# Tuning a helical minibinder against a bacterial dioxygenase

The starting design is a 67-residue minibinder that lays two helices against a bacterial dioxygenase.

Target: MTTSLNATQLGPVPEGFDRSEIEQFLYREARHADENDYDAWEALWTDDALYWVPADMGGSDPARTMSIIYDNRSRISTRLKQVRTGRRYAQAPPSHLRRLISNIELLGGRENASGGTDLEVGANFIVIEARPRENRIWGGRTTYRLRRIDGTLKLAFKKVQLVDADKPIHTLSYLI

Starting design: QKLEELLESYIEILPEYREKLWEMYYEAKDNPDSPKWKEVVKSFHKFNDLYWEVMERLEELEEEERR

The predicted pose of the binder on its target:
Amino acid sequence: MTTSLNATQLGPVPEGFDRSEIEQFLYREARHADENDYDAWEALWTDDALYWVPADMGGSDPARTMSIIYDNRSRISTRLKQVRTGRRYAQAPPSHLRRLISNIELLGGRENASGGTDLEVGANFIVIEARPRENRIWGGRTTYRLRRIDGTLKLAFKKVQLVDADKPIHTLSYLI
Amino acid sequence: QKLEELLESYIEILPEYREKLWEMYYEAKDNPDSPKWKEVVKSFHKFNDLYWEVMERLEELEEEERR
């Protein structure tokens, strides 16, 4: 039997996570992303991070879909170096962004590789992106897994499912 | 020097190839269990892994040059 086929099998919400603290973490992560605070945003991640933006709204299995972003911790570091320098591709200046996060749900506990339990959190978002010629509105749902390490919340997993995923390649200049 | 130049040439063409994979993906999306769809997704992951190997190697070489 393969356990990879049941992505929604969660344990109870683990103890030691306060809802207000979780909301503040999500808002802080979003602020760092919106304001291009790359150092602060990168510092949120665990060593076993997965940052995943799949091509469609479905899928619990990255191997069955294409992805706009599918980064482990090393790729996150490299991506941020590329964004800081602008060196590898002709990049427009960073977009001016502001997002709202709502409908925050504590979904349950998910066992991690170290034997502990991560808190899985869902939220909806709307982000406004200002560009010289047009403003864009993006919406979607984010699934997070949060882990407490040495008293501090860290981000182990971020999956972003965009409502309009048929134009994915054109959003490389900011963190979604 | 020659390795760095080769790697830079390589990463300049990867975005075009990736865009072609996206075109193939959307052409086949109505049949997500088809062999063609599975082949496109498999090819994407193979090239995405290679892309990041090249990018990470280039960043290592550039950091060595900057010290």
């Amino acid at each position: 039997m393969t356990t990879s086929l049941n992505a929604t099998q969660l344990g109870p919400v683990p103890e030691g996570f306060d809802r207000s603290e979780i909301e503040q973490f999500l808002y802080r992560e979003a602020r760092h992303a919106d304001e291009n605070d790359y150092d602060a945003w990168e510092a949120l991640w665990t060593d076993d991070a997965l940052y995943w933006v799949p091509a469609d709204m479905g899928g619990s299995d990255p191997a069955r879909t294409m992805s706009i972003i599918y980064d482990n911790r090393s790729r996150i570091s490299t991506r941020l170096k590329q964004v800081r320098t602008g060196r590898r591709y002709a990049q427009a200046p960073p977009s001016h962004l502001r997002r709202l996060i709502s409908n925050i749900e504590l979904l349950g506990g998910r066992e991690n590789a170290s034997g502990g339990t991560d808190l899985e959190v869902g939220a909806n978002f709307i982000v406004i992106e200002a560009r010289p010629r047009e403003n864009r509105i993006w919406g979607g749902r984010t699934t997070y897994r949060l882990r407490r390490i040495d008293g501090t919340l860290k981000l182990a997993f971020k999956k972003v499912q965009l409502v309009d995923a048929d134009k994915p390649i054109h959003t490389l200049s900011y963190l979604i | 020097q020659k390795l760095e130049e080769l790697l830079e040439s390589y990463i300049e063409i990867l975005p075009e190839y990736r865009e072609k994979l996206w075109e193939m993906y959307y052409e086949a999306k109505d049949n997500p269990d088809s062999p063609k769809w599975k082949e496109v997704v498999k090819s994407f992951h193979k090239f995405n892994d290679l892309y990041w190997e090249v990018m990470e190697r280039l960043e290592e070489l550039e950091e060595e040059e900057r010290r």

On binder helix 1, W22 and Y25 cover the target's A55 and M66, while E8 pairs with its R88. On helix 2, V41, F44 and H45 line the target's P62–S67 loop, and W52 rests on a target helix at R75, T78 and R79.

All structures and binding changes here are computed, and none was checked by measurement. Each step mutates the best binder so far, called the parent.

## Aromatic contacts on both helices

Does Y26W+F44I strengthen predicted binding?

Result: No, predicted binding gets weaker. In the parent, Y26 grazes the target's A55, D166 and P168, and F44 lies against its M66 and S67. The variant cannot be placed with confidence, so its contacts offer no explanation.

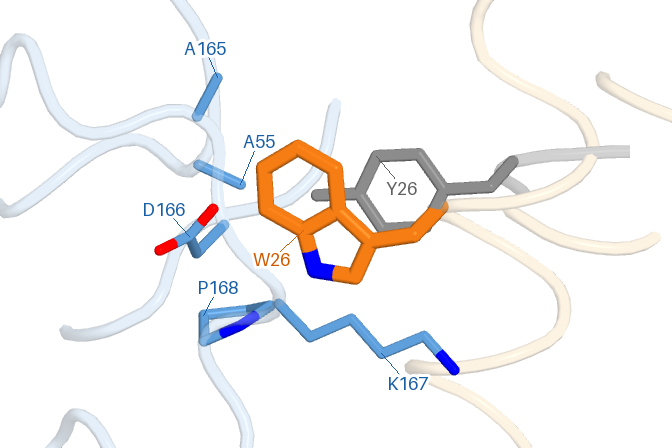
Y26W near target A55 and A165–P168, with the old side chain gray, the new one orange and target residues blue. Only one of the repeated predictions is pictured each time, with dashes for its possible hydrogen bonds; the text follows the consensus of the predictions, so the two can differ.

I'm curious: does E59F leave the target more firmly bound in the model?

Result: Yes, the model binds more firmly. The glutamate only brushed the target's T78, K81, Q82 and R88, whereas the ring settles onto the first three, probably burying their nonpolar portions. Binder Y51 also gains a hydrogen bond to target Q82. E59F joins the parent.

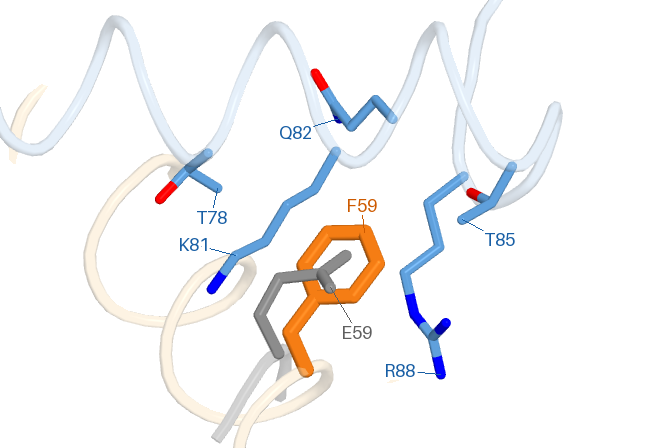
E59F with target T78, K81, Q82, T85 and R88.

## Helix 2 and the P62–S67 loop

Does H45S+L58M give better predicted affinity than the parent has?

Result: No, predicted affinity is poorer. H45 hydrogen-bonds to the backbone of target P62 and T65, which serine seems too short to reach. Binder position 58 shifts from target R88 to R87, and binder E4 and E8 lose their salt bridges to R88. Either mutation could be responsible.

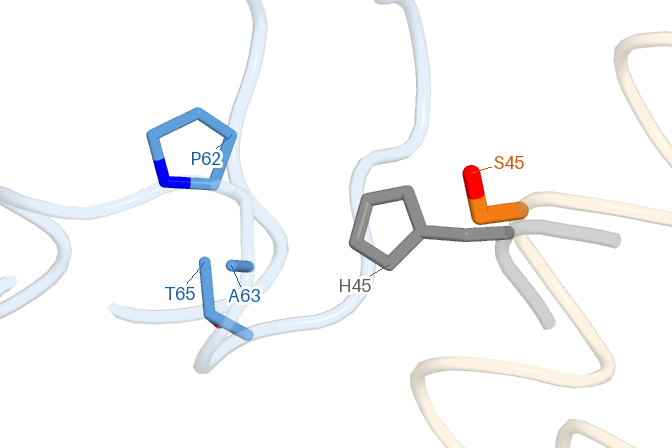
H45S with target P62, A63 and T65.

Would you keep the H45K variant or drop it?

Result: Drop it; predicted binding suffers. Lysine retains both backbone bonds and adds contact with target A63. The cost may lie elsewhere, as binder E4 and E8 again release target R88 and F44 leaves target S67.

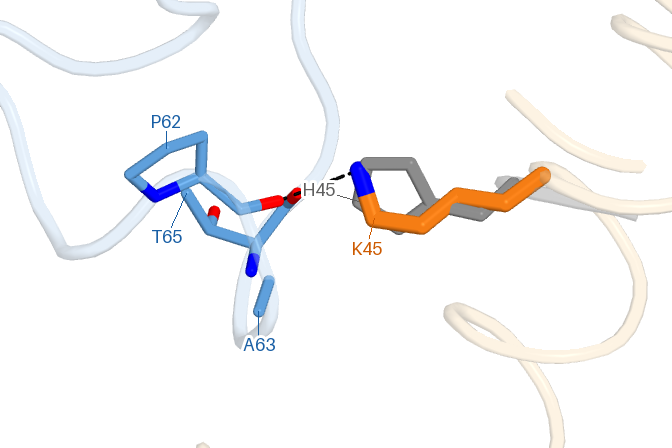
H45K with target P62, A63 and T65.

Is modelled binding preserved, improved or reduced following D33E+M55V?

Result: Modelled binding is preserved. The longer acid at binder position 33 still pairs with target R64, and valine trades methionine's contact with target R88 for T78 and Q82. The parent stands.

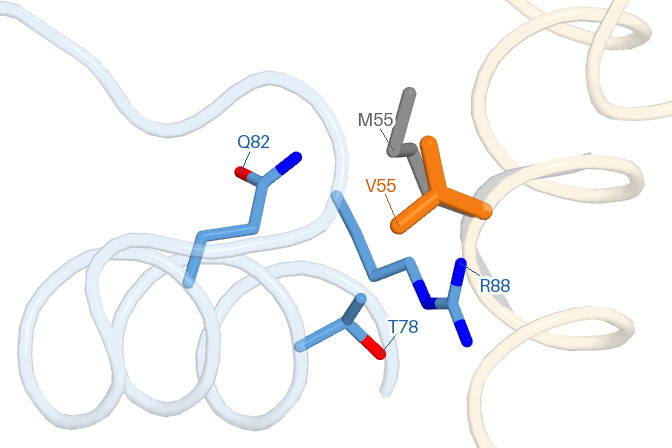
M55V with target T78, Q82 and R88.

Does V41K+M55L strengthen computed binding?

Result: No, computed binding gets much weaker. Leucine touches target T78 and Q82, as the tolerated valine did, so suspicion falls on V41K. It replaces snug packing on target R64 and T65 with a glancing contact and puts a positive charge near an arginine.

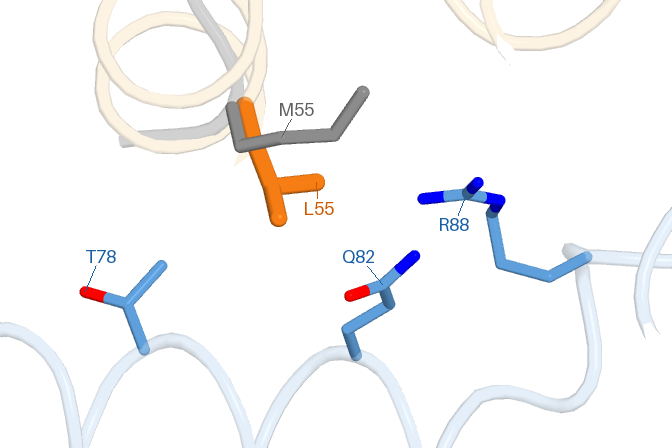
M55L with target T78, Q82 and R88.

Does P15A+W37Y leave the target more firmly bound in the model?

Result: Yes, the model binds much more firmly. W37 only skimmed target R64, while tyrosine hydrogen-bonds to its backbone. Neither residue at binder position 15 makes steady contact here, though alanine may suit the helix better than proline. The credit cannot be divided, and both mutations carry forward.

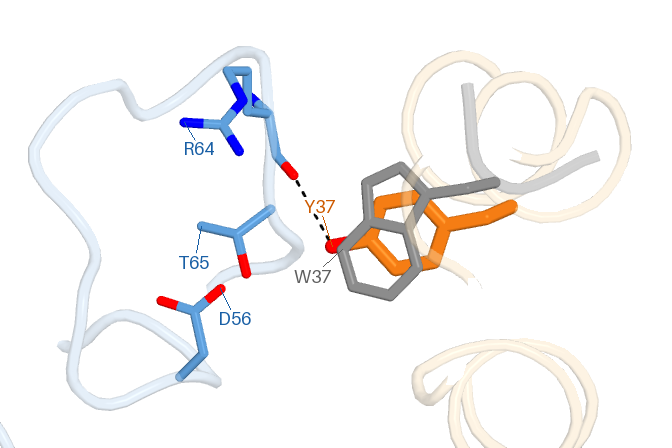
W37Y with target D56, R64 and T65.

## Around the target's M66

Does Y25L+F59N improve predicted affinity over the new parent?

Result: No, predicted affinity is far poorer. Leucine keeps Y25's contact with target M66 but misses A55. Asparagine hydrogen-bonds to target T78 and Q82, yet covers less surface than F59. Losing either ring could hurt, and binder Y37 also loses its bond to target R64.

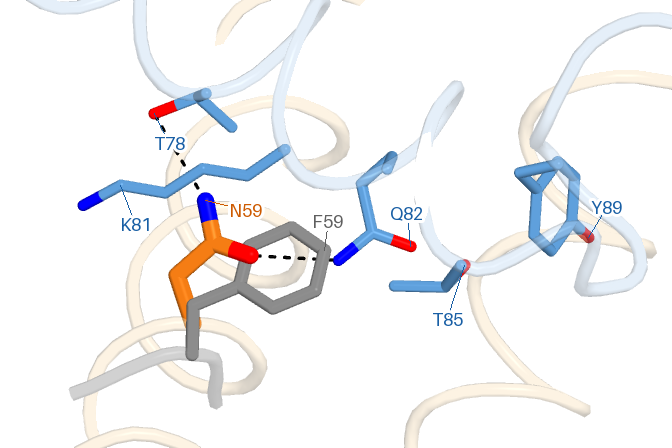
F59N with target T78, K81, Q82, T85 and Y89.

Is E8R+Y25D one to keep or drop?

Result: Drop it; predicted binding suffers badly. Position 8 gives up its salt bridge to target R88 and brings a like charge close to R87. Aspartate, like leucine before it, touches target M66 but not A55. Both repulsion and lost packing are plausible causes.

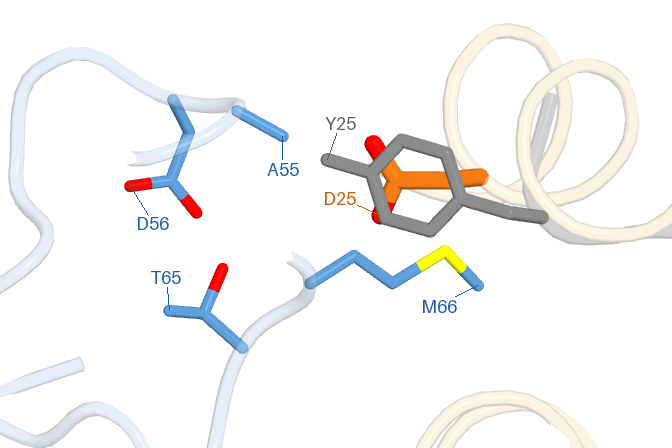
Y25D with target A55, D56, T65 and M66.

On the current parent, does H45K preserve, improve or reduce modelled binding?

Result: Modelled binding is preserved, and the parent stays. Lysine again keeps histidine's backbone bonds to target P62 and T65, while binder F44 slips off target S67. This time no salt bridges to target R88 are lost, which may explain the different outcome.

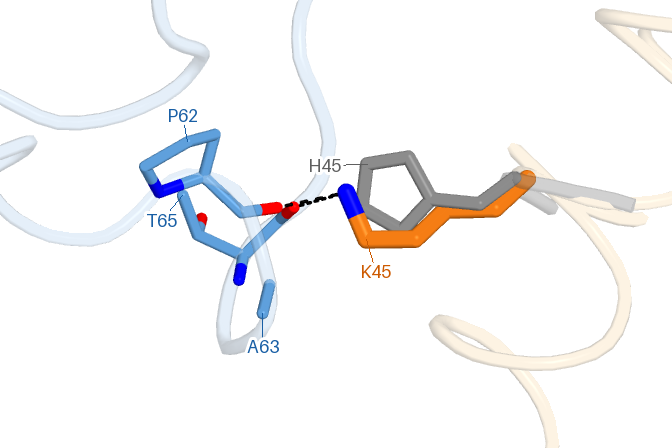
H45K beside target P62, A63 and T65.

Does L21R strengthen predicted binding?

Result: No, predicted binding stays about the same. Leucine and arginine both just graze target M66, suggesting a peripheral position with room for a charge. The parent is unchanged.

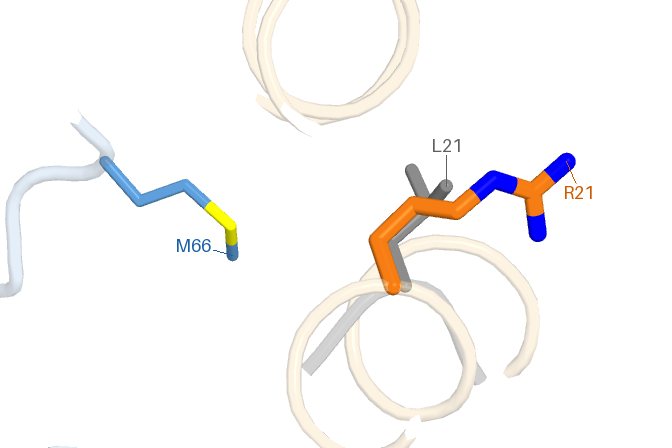
L21R with target M66.

## Facing the target's helix

What about F44Y+W52F: is the target bound more firmly in the model?

Result: No, the model binds about as firmly, so neither is adopted. Tyrosine stays on target M66 and turns F44's packing against S67 into a backbone hydrogen bond. The smaller ring at 52 holds target R75 and T78 but relinquishes R79 and Q82. Gains and losses may cancel.

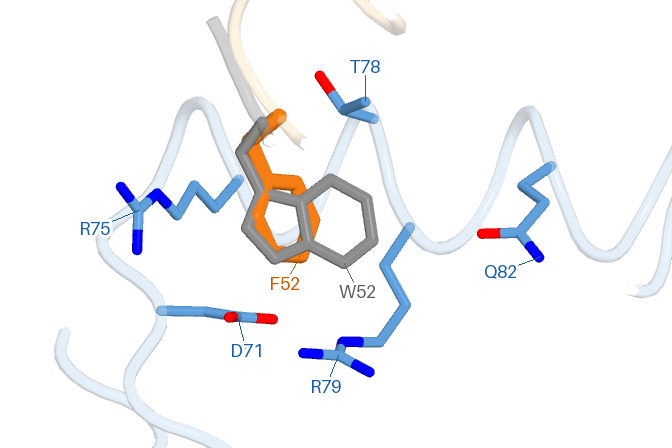
W52F with target D71, R75, T78, R79 and Q82.

Does L21E+D49G give better computed affinity than the parent has?

Result: No, computed affinity is about equal, and the parent remains. Position 21 still only brushes target M66. Glycine removes D49's salt bridge to target R75, so that pair may contribute little, although new contacts from binder E8 and A15 to target Y89 could compensate.

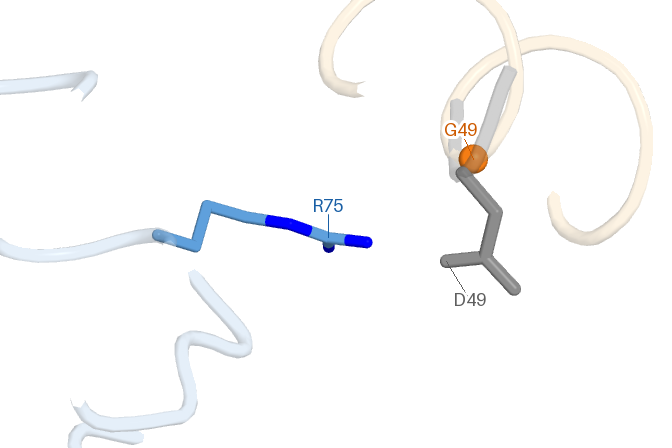
D49G with target R75.

Would you keep E56N or drop it?

Result: Either way; predicted binding doesn't shift. Glutamate's hydrogen bond to target S74 gives way to one from asparagine to T78, apparently an even trade. The parent keeps E56.

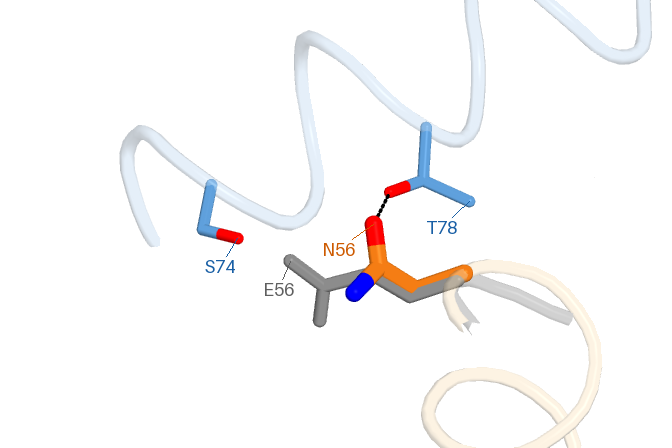
E56N with target S74 and T78.

## Along the flanks of the interface

Is modelled binding preserved, improved or reduced following V41E+H45F?

Result: Modelled binding is sharply reduced. Glutamate abandons valine's place on target R64 and T65 for M66. Phenylalanine lies along the target loop but cannot make histidine's hydrogen bonds. Both charges tried at 41 displace its packing, though neither was tested alone.

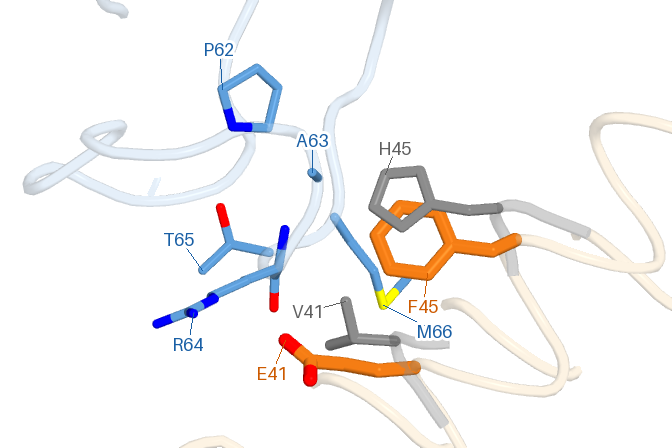
V41E+H45F with target P62, A63, R64, T65 and M66.

Does V54T+E56A strengthen predicted binding?

Result: Yes, it strengthens predicted binding, and both mutations enter the parent. Position 54 has no lasting target contact before or after, and alanine loses E56's bond to target S74, merely grazing T78. Binder E8 gains a hydrogen bond to target Y89, but so did variants that brought no improvement. The contacts leave this gain unexplained.

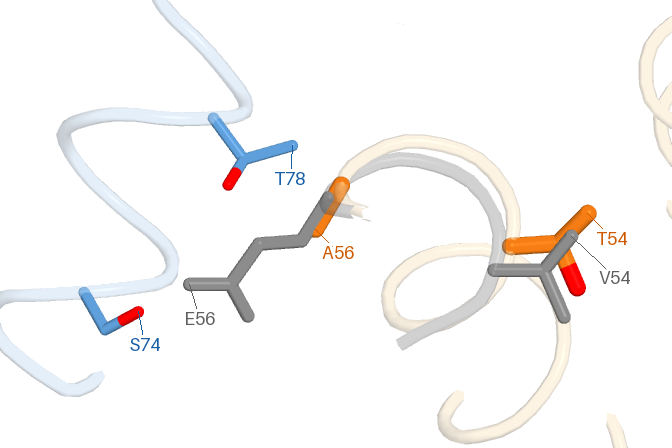
V54T+E56A with target S74 and T78.

Does E8I leave the target more firmly bound in the model?

Result: No, the model binds about as firmly, so E8 stays. Isoleucine forfeits a salt bridge to target R87 and a hydrogen bond to Y89, which it hardly touches. A new bond from binder Y26 to the backbone of target I169 may help offset this.

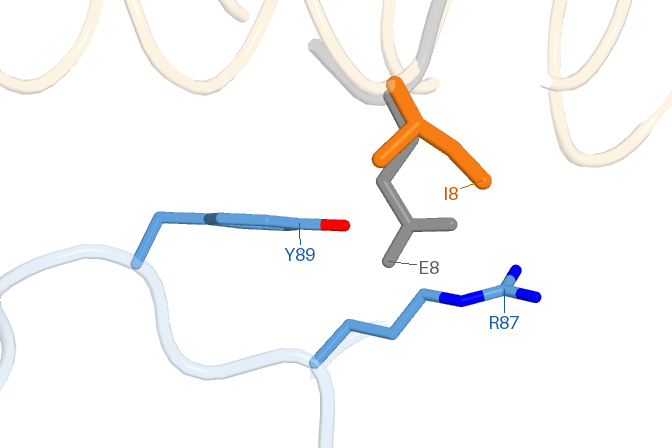
E8I with target R87 and Y89.

## What this target wants from a binder

The best design carries P15A+W37Y+V54T+E56A+E59F. It is predicted to bind far better than the start, with a confidently modelled interface.

Final design: QKLEELLESYIEILAEYREKLWEMYYEAKDNPDSPKYKEVVKSFHKFNDLYWETMARLFELEEEERR

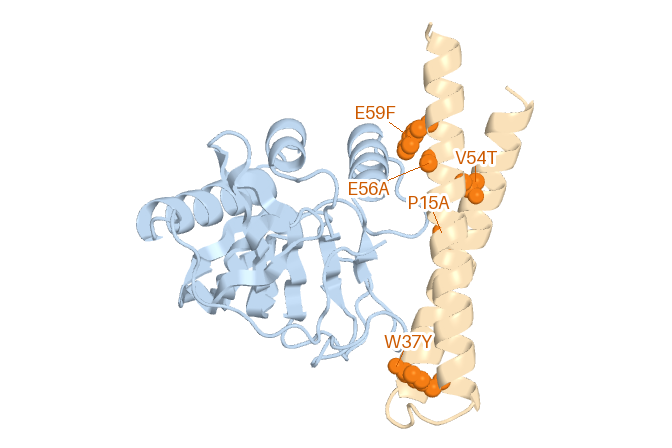
The whole final complex, with the target pale blue, the binder pale orange and side chains that differ from the start as orange spheres.

The predictions favor broad aromatic coverage. Binder W22, Y25 and F44 surround target M66, while W52 and F59 lie along the target helix. F59 is the only gain traced to a single mutation. Positions 44 and 52 tolerate other rings, at least when changed together.

At the target's P62–T65 loop, the models favor a compact nonpolar residue at binder position 41 and side chains that hydrogen-bond to backbone at 37 and 45. Tyrosine at 37 came paired with alanine at 15, and histidine at 45 is safer than lysine.

Binder E8, D49, E62 and E63 complement the target's R87, R75 and K81, though the acids at 8 and 49 appear dispensable. Position 21 accepts either charge, and small alanine suits 56 alongside T54.

The predictions, drawn here from paired mutations, argue against charging position 41, shrinking Y25 or F59, removing the hydrogen-bond donor at 45, or placing a positive charge at 8 beside the target's arginines.